# Side-chain replacements in a minibinder against a PemK/MazF family toxin

The target was a bacterial type II toxin-antitoxin system PemK/MazF family toxin.

Target sequence: MYNQREIVLVPFPYSDLTSVKRRPVVILSNNRFNENRKDLVVAAITSKEFTDEYSVIITNNELEYGILPEPSVIKISKLFTIHKSKVVKKFSILNHSSFEEVTKKLRLLFENG

Starting binder sequence: MKKEKREKRELLDELEAQLEAIVEAAGDEEDVKYRMFEALISLAGTPAQTRLAREIMEEVRKALPAFRESRAAFRRRMLEVIEEFRRRVQ

This is the structural model for those sequences.
């Protein structure tokens, strides 16, 4: 079972198609969605290098449980779906206040204008 | 006291045993970071091991520039890191 706000490792293919790499993502889709489908809606997480108005900075302090390998950034605009069977490992869950910031920035991304 | 020392030594031994495979599988420095992390969180089963895994991840991040030079350079640096922690566990 995968829950909203969980952070998981997923495999992504390299552009040369010869190998796959590990990438962290946060689960955005709510538990009702996740329960009844094969796919999860997720956002990419990267190292903290650059931030903008569509990024949320996270550290271990922003987790309800688990650890991060480093201070990181949720890239709100890097949304995609992934099949549940592709999840390599669950390792953290984002706390509620930080997830509220994520949803706020999602609304900003999608608002008219 | 010495249950924790054994647990930490076991984590270090297991990480060292996987290190070559992790480094060879990684495609770039970001990938090796997350593969090292995956190995550490999978291996750490006790609080002492979890604390050590966090310390090792700090050293992994510092070693990432070596991966840009070569996989061999990163592997050598991580072997040094593992030995440094072994000495601390003694």
């Amino acid at each position: 079972m995968y829950n909203q706000r969980e952070i998981v490792l997923v495999p992504f293919p390299y552009s040369d198609l010869t190998s796959v790499k590990r990438r962290p993502v946060v689960i955005l889709s709510n538990n009702r969605f996740n329960e009844n489908r094969k796919d999860l809606v997720v956002a990419a997480i990267t190292s903290k290098e650059f931030t903008d108005e569509y990024s949320v900075i996270i550290t271990n302090n922003e987790l309800e449980y688990g650890i991060l390998p480093e201070p990181s950034v949720i890239k709100i605009s890097k949304l995609f779906t992934i099949h549940k069977s592709k999840v390599v490992k669950k390792f953290s869950i984002l706390n509620h206040s930080s997830f509220e910031e994520v949803t706020k920035k999602l609304r900003l991304l999608f608002e008219n204008g | 006291m010495k249950k924790e020392k054994r647990e930490k030594r076991e984590l270090l031994d297991e990480l060292e045993a996987q290190l070559e495979a992790i480094v060879e599988a990684a495609g770039d420095e970001e990938d090796v970071k997350y593969r090292m992390f995956e190995a550490l969180i999978s291996l750490a089963g006790t609080p002492a091991q979890t604390r050590l895994a966090r310390e090792i991840m700090e050293e992994v991040r510092k070693a990432l520039p070596a991966f840009r030079e070569s996989r061999a350079a990163f592997r050598r640096r991580m072997l040094e890191v593992i030995e440094e922690f072994r000495r601390r566990v003694q």

All structures and effects described here were computed from predicted complexes, not measured.

## Round 1: R35Q, E38K and M57L

Binder R35 lay against target R22 and hydrogen-bonded to the target's V20 backbone. E38 touched target L9 and formed a salt bridge with R22, while M57 contacted target P69. The variant was a far poorer predicted binder than the starting design and could not be placed reliably. Lysine at 38 may have repelled target R22, although no replacement was isolated.

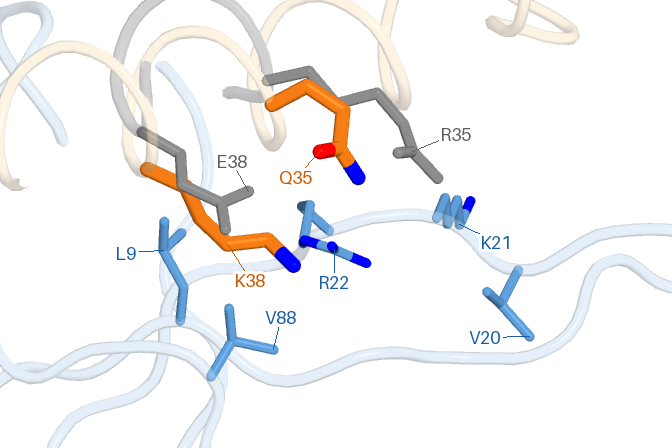
E38K and R35Q overlaid on the parent pose near target L9, V20 and R22, with old side chains gray, new ones orange and target residues blue. Only one of the repeated predictions is pictured each time, with dashes for its possible hydrogen bonds; the text counts only contacts that most of the models share.

## Round 2: K8L, E38F and I41F

Binder K8 had no steady contact, E38 paired with target R22, and I41 rested against target I67, K89 and F91. Predicted binding was far worse, with no dependable model of the complex. The two phenylalanines may have crowded the interface while removing a salt bridge.

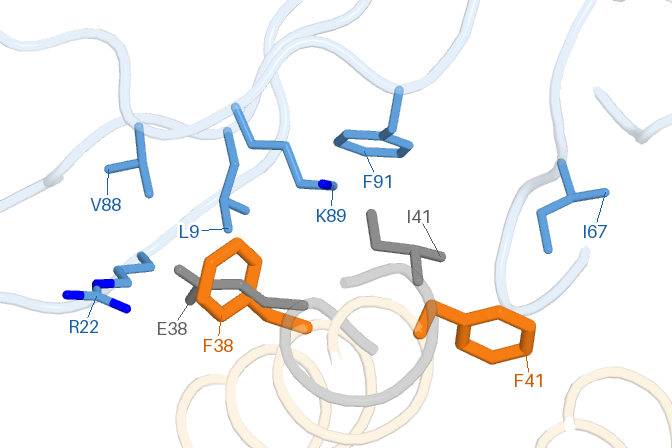
E38F and I41F beside target L9, R22, I67, K89 and F91.

## Round 3: M57Q

Binder M57, in helix 3, lay against target P69. With glutamine there, the design was predicted to bind worse. Q57 still reached the proline, but binder R61 lost contact with target E70. A polar amide probably suited the nonpolar ring less well than methionine did.

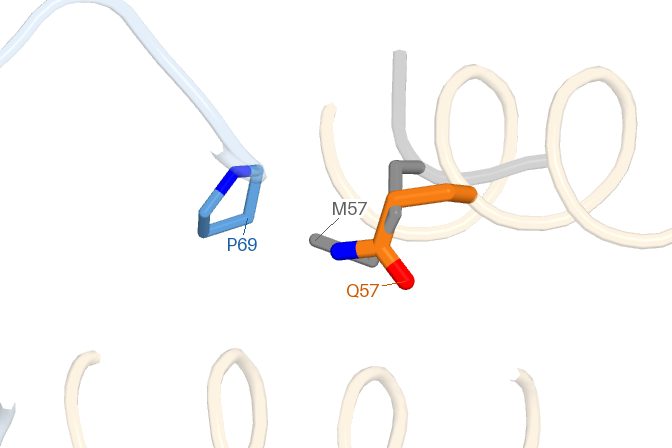
M57Q next to target P69.

## Round 4: M57Y

The same binder methionine at target P69 was exchanged for tyrosine. This gave a poorer predicted binder, whose position on the target was uncertain. The site may prefer a flexible nonpolar chain to a rigid ring.

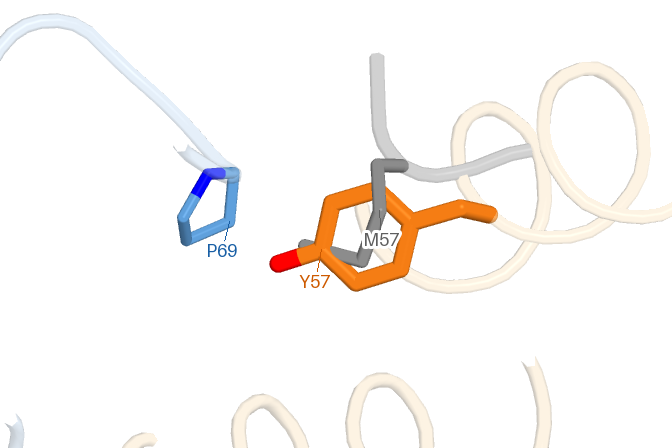
M57Y next to target P69.

## Round 5: F37R

Binder F37, in helix 2, sat among target I67, L68, P69 and F91. The arginine variant was predicted to bind far worse and had no reliable placement. Putting a charge into this hydrophobic patch was the likely cost.

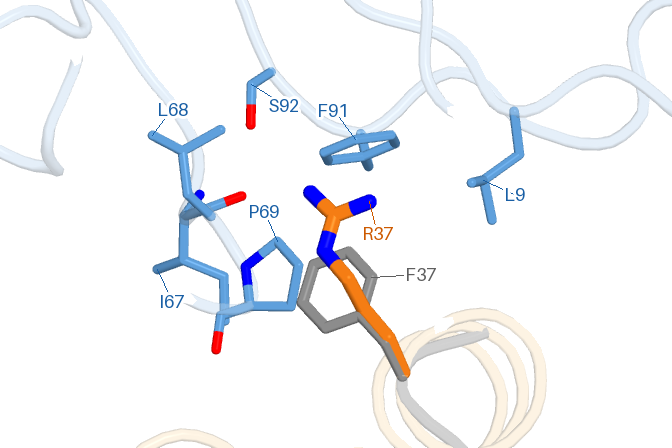
F37R overlaid on the parent pose among target I67, L68, P69 and F91.

## Round 6: F37L

Leucine replaced binder F37 at the same hydrophobic patch. Predicted binding was essentially unchanged, and the starting design remained the parent sequence. L37 kept target I67, P69 and F91 but not L68. Binder K33 gained contact with target P69 and binder S42 hydrogen-bonded to target K89, while binder E38 left target L9. A smaller nonpolar side chain appeared tolerable in this setting.

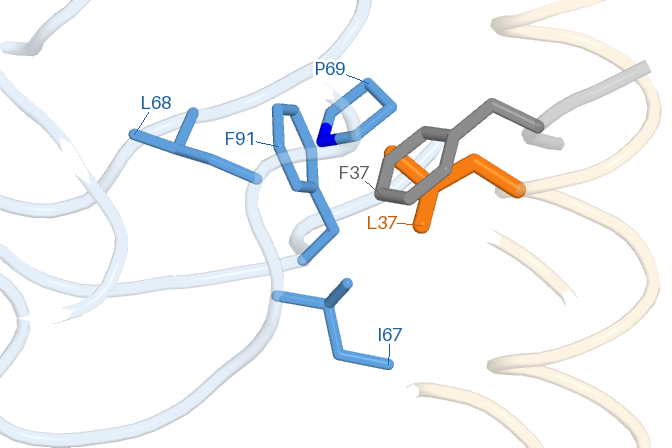
F37L among target I67, L68, P69 and F91.

## Round 7: D28E

Binder D28, in a loop, only grazed target K21. The glutamate variant was a far better predicted binder and became the parent sequence. E28 formed a salt bridge with K21, plausibly because the extra methylene let its carboxylate reach the lysine.

Other contacts also changed. Binder T50 met target G66, and binder R54 touched target N60 and hydrogen-bonded to the G66 backbone. Binder D31 lost its hydrogen bond to the target's R22 backbone, and binder Y34 left target L9 and R22. The gain may therefore have reflected a broader resettling as well as the new charge pair.

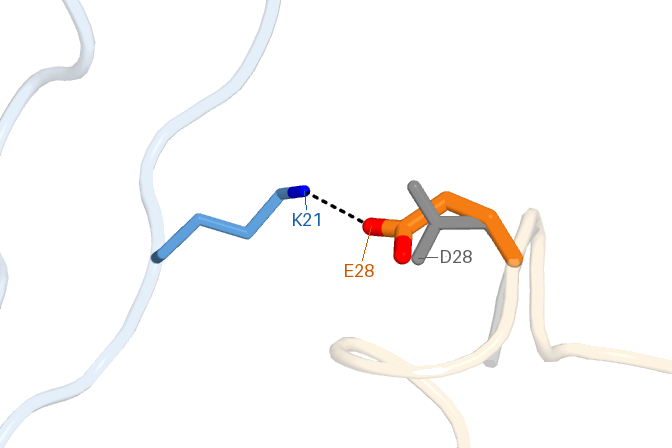
D28E near target K21, with the old binder overlaid on the new pose.

## Round 8: K33R, F37W and E58Q

In the parent sequence, K33 formed a salt bridge with target E70, F37 occupied the hydrophobic patch, and E58 had no steady partner. Together the replacements were predicted to bind far worse. Yet R33 kept the salt bridge, and Q58 stayed out of contact. W37 retained the phenylalanine's partners, added target L9 and P24, and hydrogen-bonded to the target's I67 backbone. These contacts did not explain the decline.

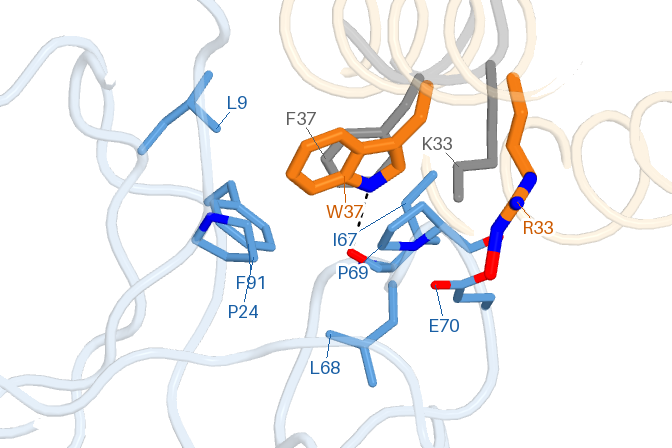
F37W and K33R beside target L9, P24, I67, P69, E70 and F91.

## Round 9: K33M, Y34Q and F37I

Binder K33 paired with target E70, Y34 lay against target R23 and P69, and F37 covered the adjoining patch. The result was a far poorer predicted binder with no trustworthy arrangement. Giving up a charge pair and both aromatic rings may have left helix 2 too little to hold it.

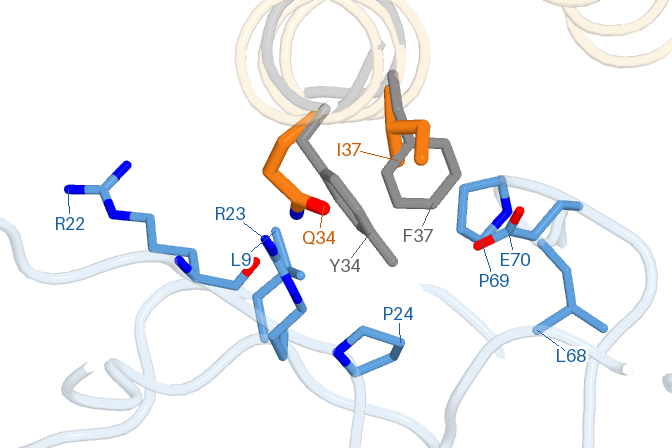
Y34Q and F37I overlaid on the parent pose near target R23, P24, L68 and P69.

## Round 10: E28S, E38K and A53P

Binder E28 and E38 formed salt bridges with target K21 and R22, respectively, and binder A53 brushed target I67. The variant was predicted to bind far worse, and its placement was unresolved. Neither charge pair could survive these replacements, and proline may also have distorted helix 3.

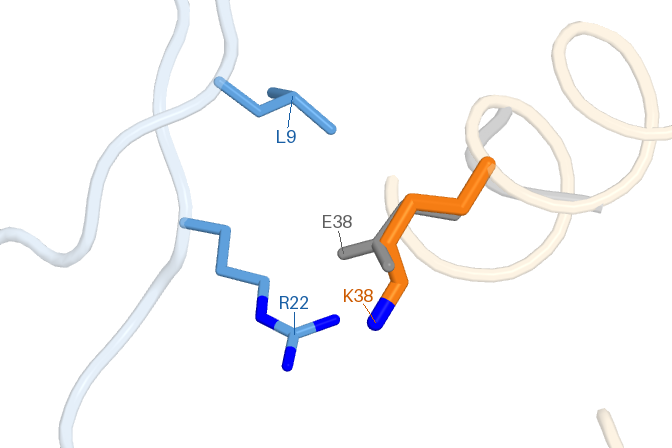
E38K overlaid on the parent pose beside target L9 and R22.

## Round 11: E30V, K33R and F37L

Binder E30 lay near the like-charged target E70, K33 paired with that residue, and F37 sat in the hydrophobic patch. This combination proved a far poorer predicted binder and gave no reliable complex. Leucine alone had been neutral in the starting design, so suspicion fell on the other replacements or on the combination. K33R had also been present in round 8 but was not isolated.

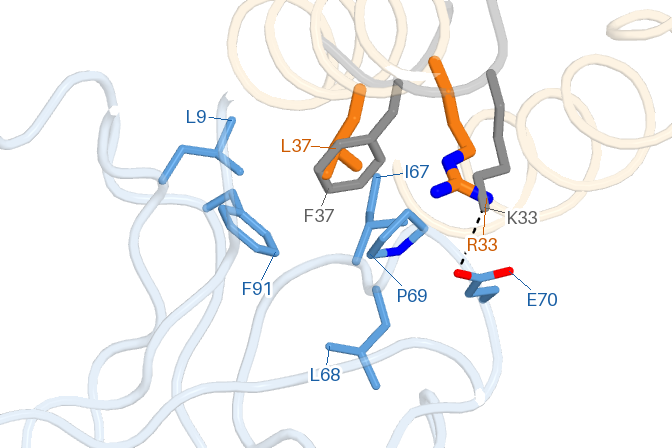
F37L and K33R near target I67, P69, E70 and F91.

## Round 12: A53V

Binder A53 made only marginal contact with target I67. Valine made the design a poorer predicted binder. V53 pressed against I67, and binder D31 and Y34 regained the contacts lost in round 7. However, the E28 salt bridge to target K21 disappeared, as did the contacts of binder T50 with target G66 and binder R54 with target N60. The added bulk may have pushed helix 3 out of its preferred seat.

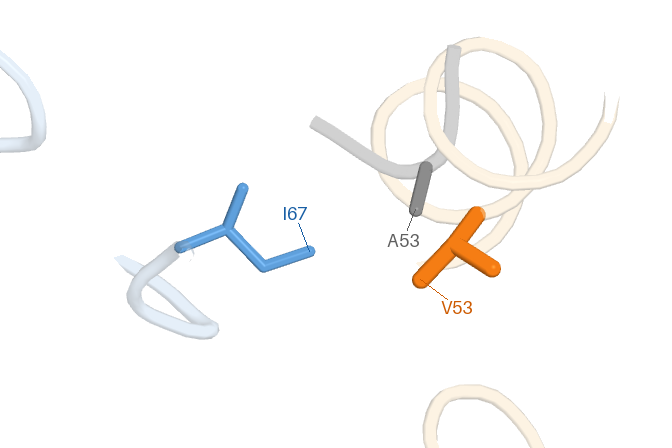
A53V against target I67.

## Round 13: I41L, A53V and M57Y

In the parent sequence, I41 touched target L9, K89 and F91, A53 grazed target I67, and M57 met target P69. The variant was predicted to bind far worse and could not be positioned with confidence. A53V and M57Y had each been unfavorable alone and may have compounded, leaving the role of I41L unknown.

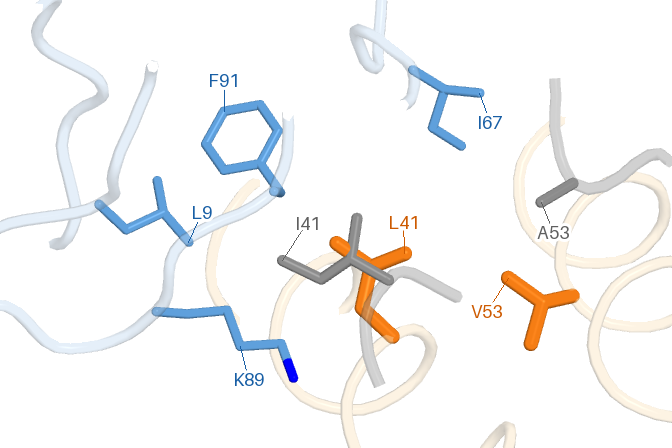
I41L and A53V near target L9, I67, K89 and F91.

## Round 14: E30N, I41L and R54N

Binder E30 sat near target E70, and I41 contacted target L9, K89 and F91. Binder R54 lay along target N60 and I67 and hydrogen-bonded to the G66 backbone. A far poorer predicted binder resulted. N30 skimmed target R23, L41 traded target L9 for I67, and binder A53 closed on I67. N54 touched I67 and hydrogen-bonded to N60 but lacked the bond to G66. Losing the arginine's reach was one possible cause.

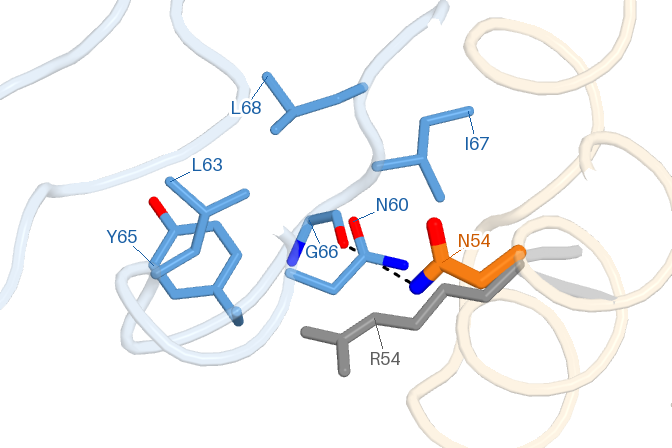
R54N beside target N60, G66 and I67.

## Round 15: E38W

Binder E38 rested against target L9 and R22 and formed a salt bridge with the arginine. With tryptophan, the design was predicted to bind far worse, and no dependable complex emerged. This single replacement suggested that the site needed a negative charge, lacked room for a large ring, or both.

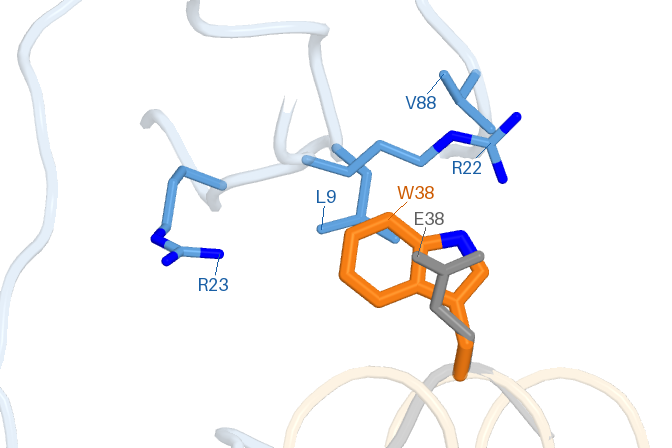
E38W overlaid on the parent pose near target L9 and R22.

## Round 16: E30D, Y34H and F37T

Binder E30 neighbored target E70, Y34 touched target R23 and P69, and F37 filled the hydrophobic patch. Predicted binding became far worse, and the binder's position was uncertain. Smaller, more polar residues at 34 and 37 probably covered the nonpolar surface poorly, though their effects were not separated.

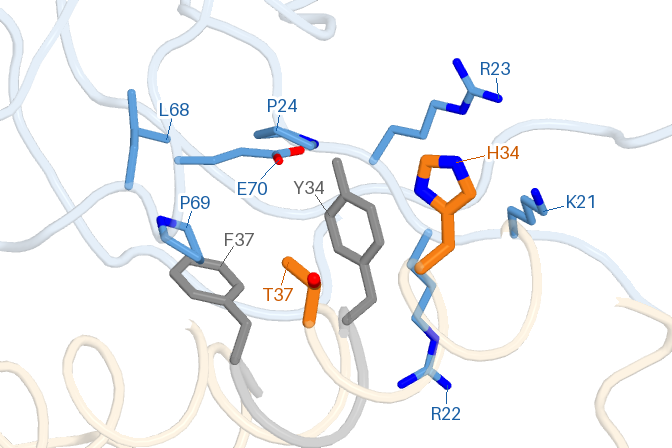
Y34H and F37T near target R23, P24, L68 and P69.

## Round 17: A53H

Histidine replaced binder A53, which lightly touched target I67. The variant was a far poorer predicted binder. H53 lay against I67, and the binder shifted on the target. Binder D31 and Y34 recovered their starting contacts, but Y34 left target R23, binder T50 left target G66, and binder R54 left target N60. As with valine, the side chain seemed too large for the gap.

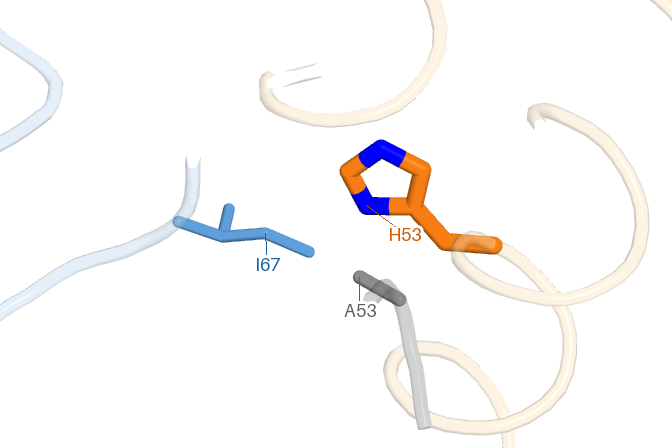
A53H against target I67.

## Round 18: E38D, I41V and R54A

Binder E38 paired with target R22, I41 touched target L9, K89 and F91, and R54 engaged target N60, G66 and I67. Shortening all three gave a design predicted to bind far worse. D38 formed salt bridges with target R22 and K89, and V41 contacted target I67 and F91. A54 scarcely reached N60 and I67 and made no bond to G66. Reduced packing and the missing hydrogen bond may have outweighed the added charge pair.

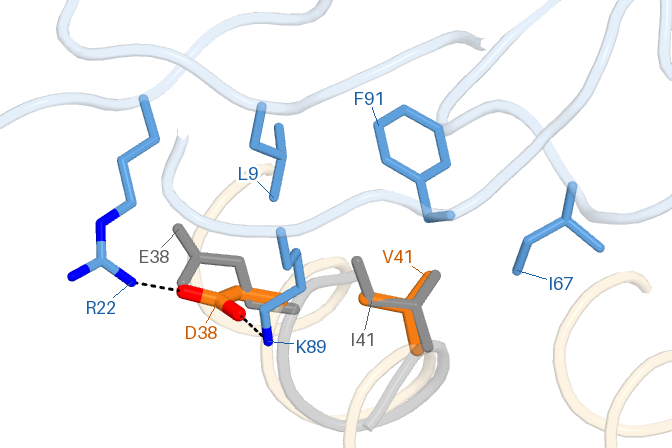
I41V and E38D near target L9, R22, I67, K89 and F91.

## Round 19: F37W, S42D and T50I

Binder F37 contacted target I67, L68, P69 and F91, S42 grazed target K89, and T50 rested on target G66. The variant was a better predicted binder and was carried forward. W37 again extended to target L9 and P24 and hydrogen-bonded to the I67 backbone. D42 formed a salt bridge with K89, and I50 stayed on G66. Binder A53 settled against target I67, and binder R54 added a hydrogen bond to the target's N60 backbone.

Wider nonpolar coverage and the new charge pair plausibly helped, but no replacement could be credited alone. W37 had made the same contacts in round 8, so those contacts did not guarantee a gain.

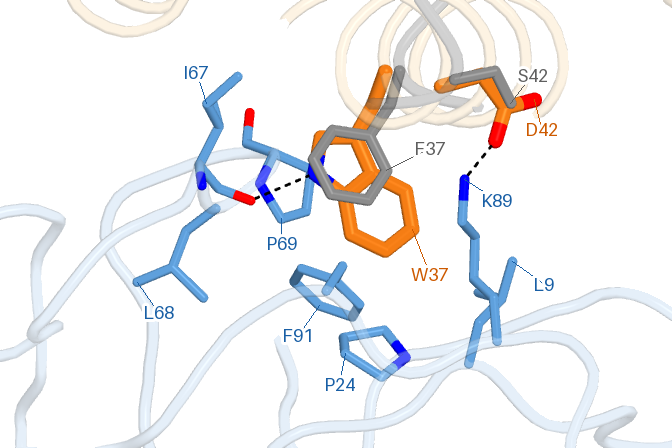
F37W and S42D beside target L9, P24, I67, P69, K89 and F91.

## The resulting design

The best design combined D28E, F37W, S42D and T50I. It was predicted to bind far better than the starting design, with a confidently modelled interface.

Final binder sequence: MKKEKREKRELLDELEAQLEAIVEAAGEEEDVKYRMWEALIDLAGTPAQIRLAREIMEEVRKALPAFRESRAAFRRRMLEVIEEFRRRVQ

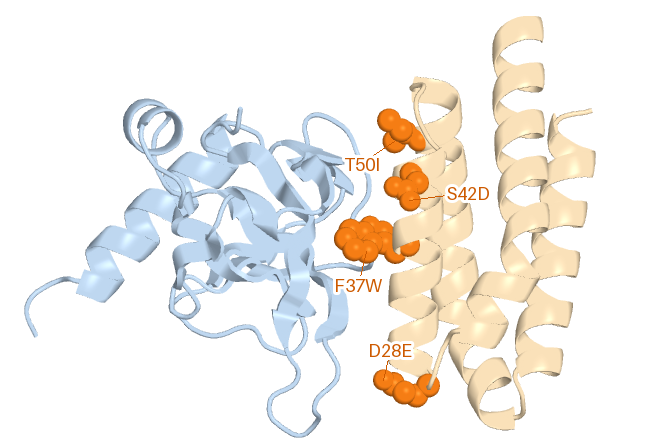
The whole final complex, with the target pale blue, the binder pale orange and side chains that differ from the start as orange spheres.

## What the predictions favor

The predictions favored a nonpolar core on binder helix 2. Position 37 needed a sizeable hydrophobic side chain for the patch around target I67, P69 and F91: phenylalanine and leucine were comparable, and the best design carried tryptophan. Binder Y34, on target R23 and P69, and binder I41, on target I67, K89 and F91, flanked it. Both were changed only in combinations, all unfavorable.

Around this core, the models favored complementary charges: binder E38 at target R22, D42 at target K89, and K33 at target E70. Glutamate at binder position 28 gave the only gain traced to a single replacement, although in the final model it was binder D31 that paired with target K21.

On helix 3, the preferred arrangement had a small alanine at 53 against target I67 and a flexible methionine at 57 against target P69. Binder I50 covered target G66, and the long R54 reached the target backbone at N60 and G66.

The predictions argued against arginine at binder position 37, aromatic or positive residues at 38, added bulk at 53, and glutamine or tyrosine at 57. More tentatively, they also argued against shortening R54.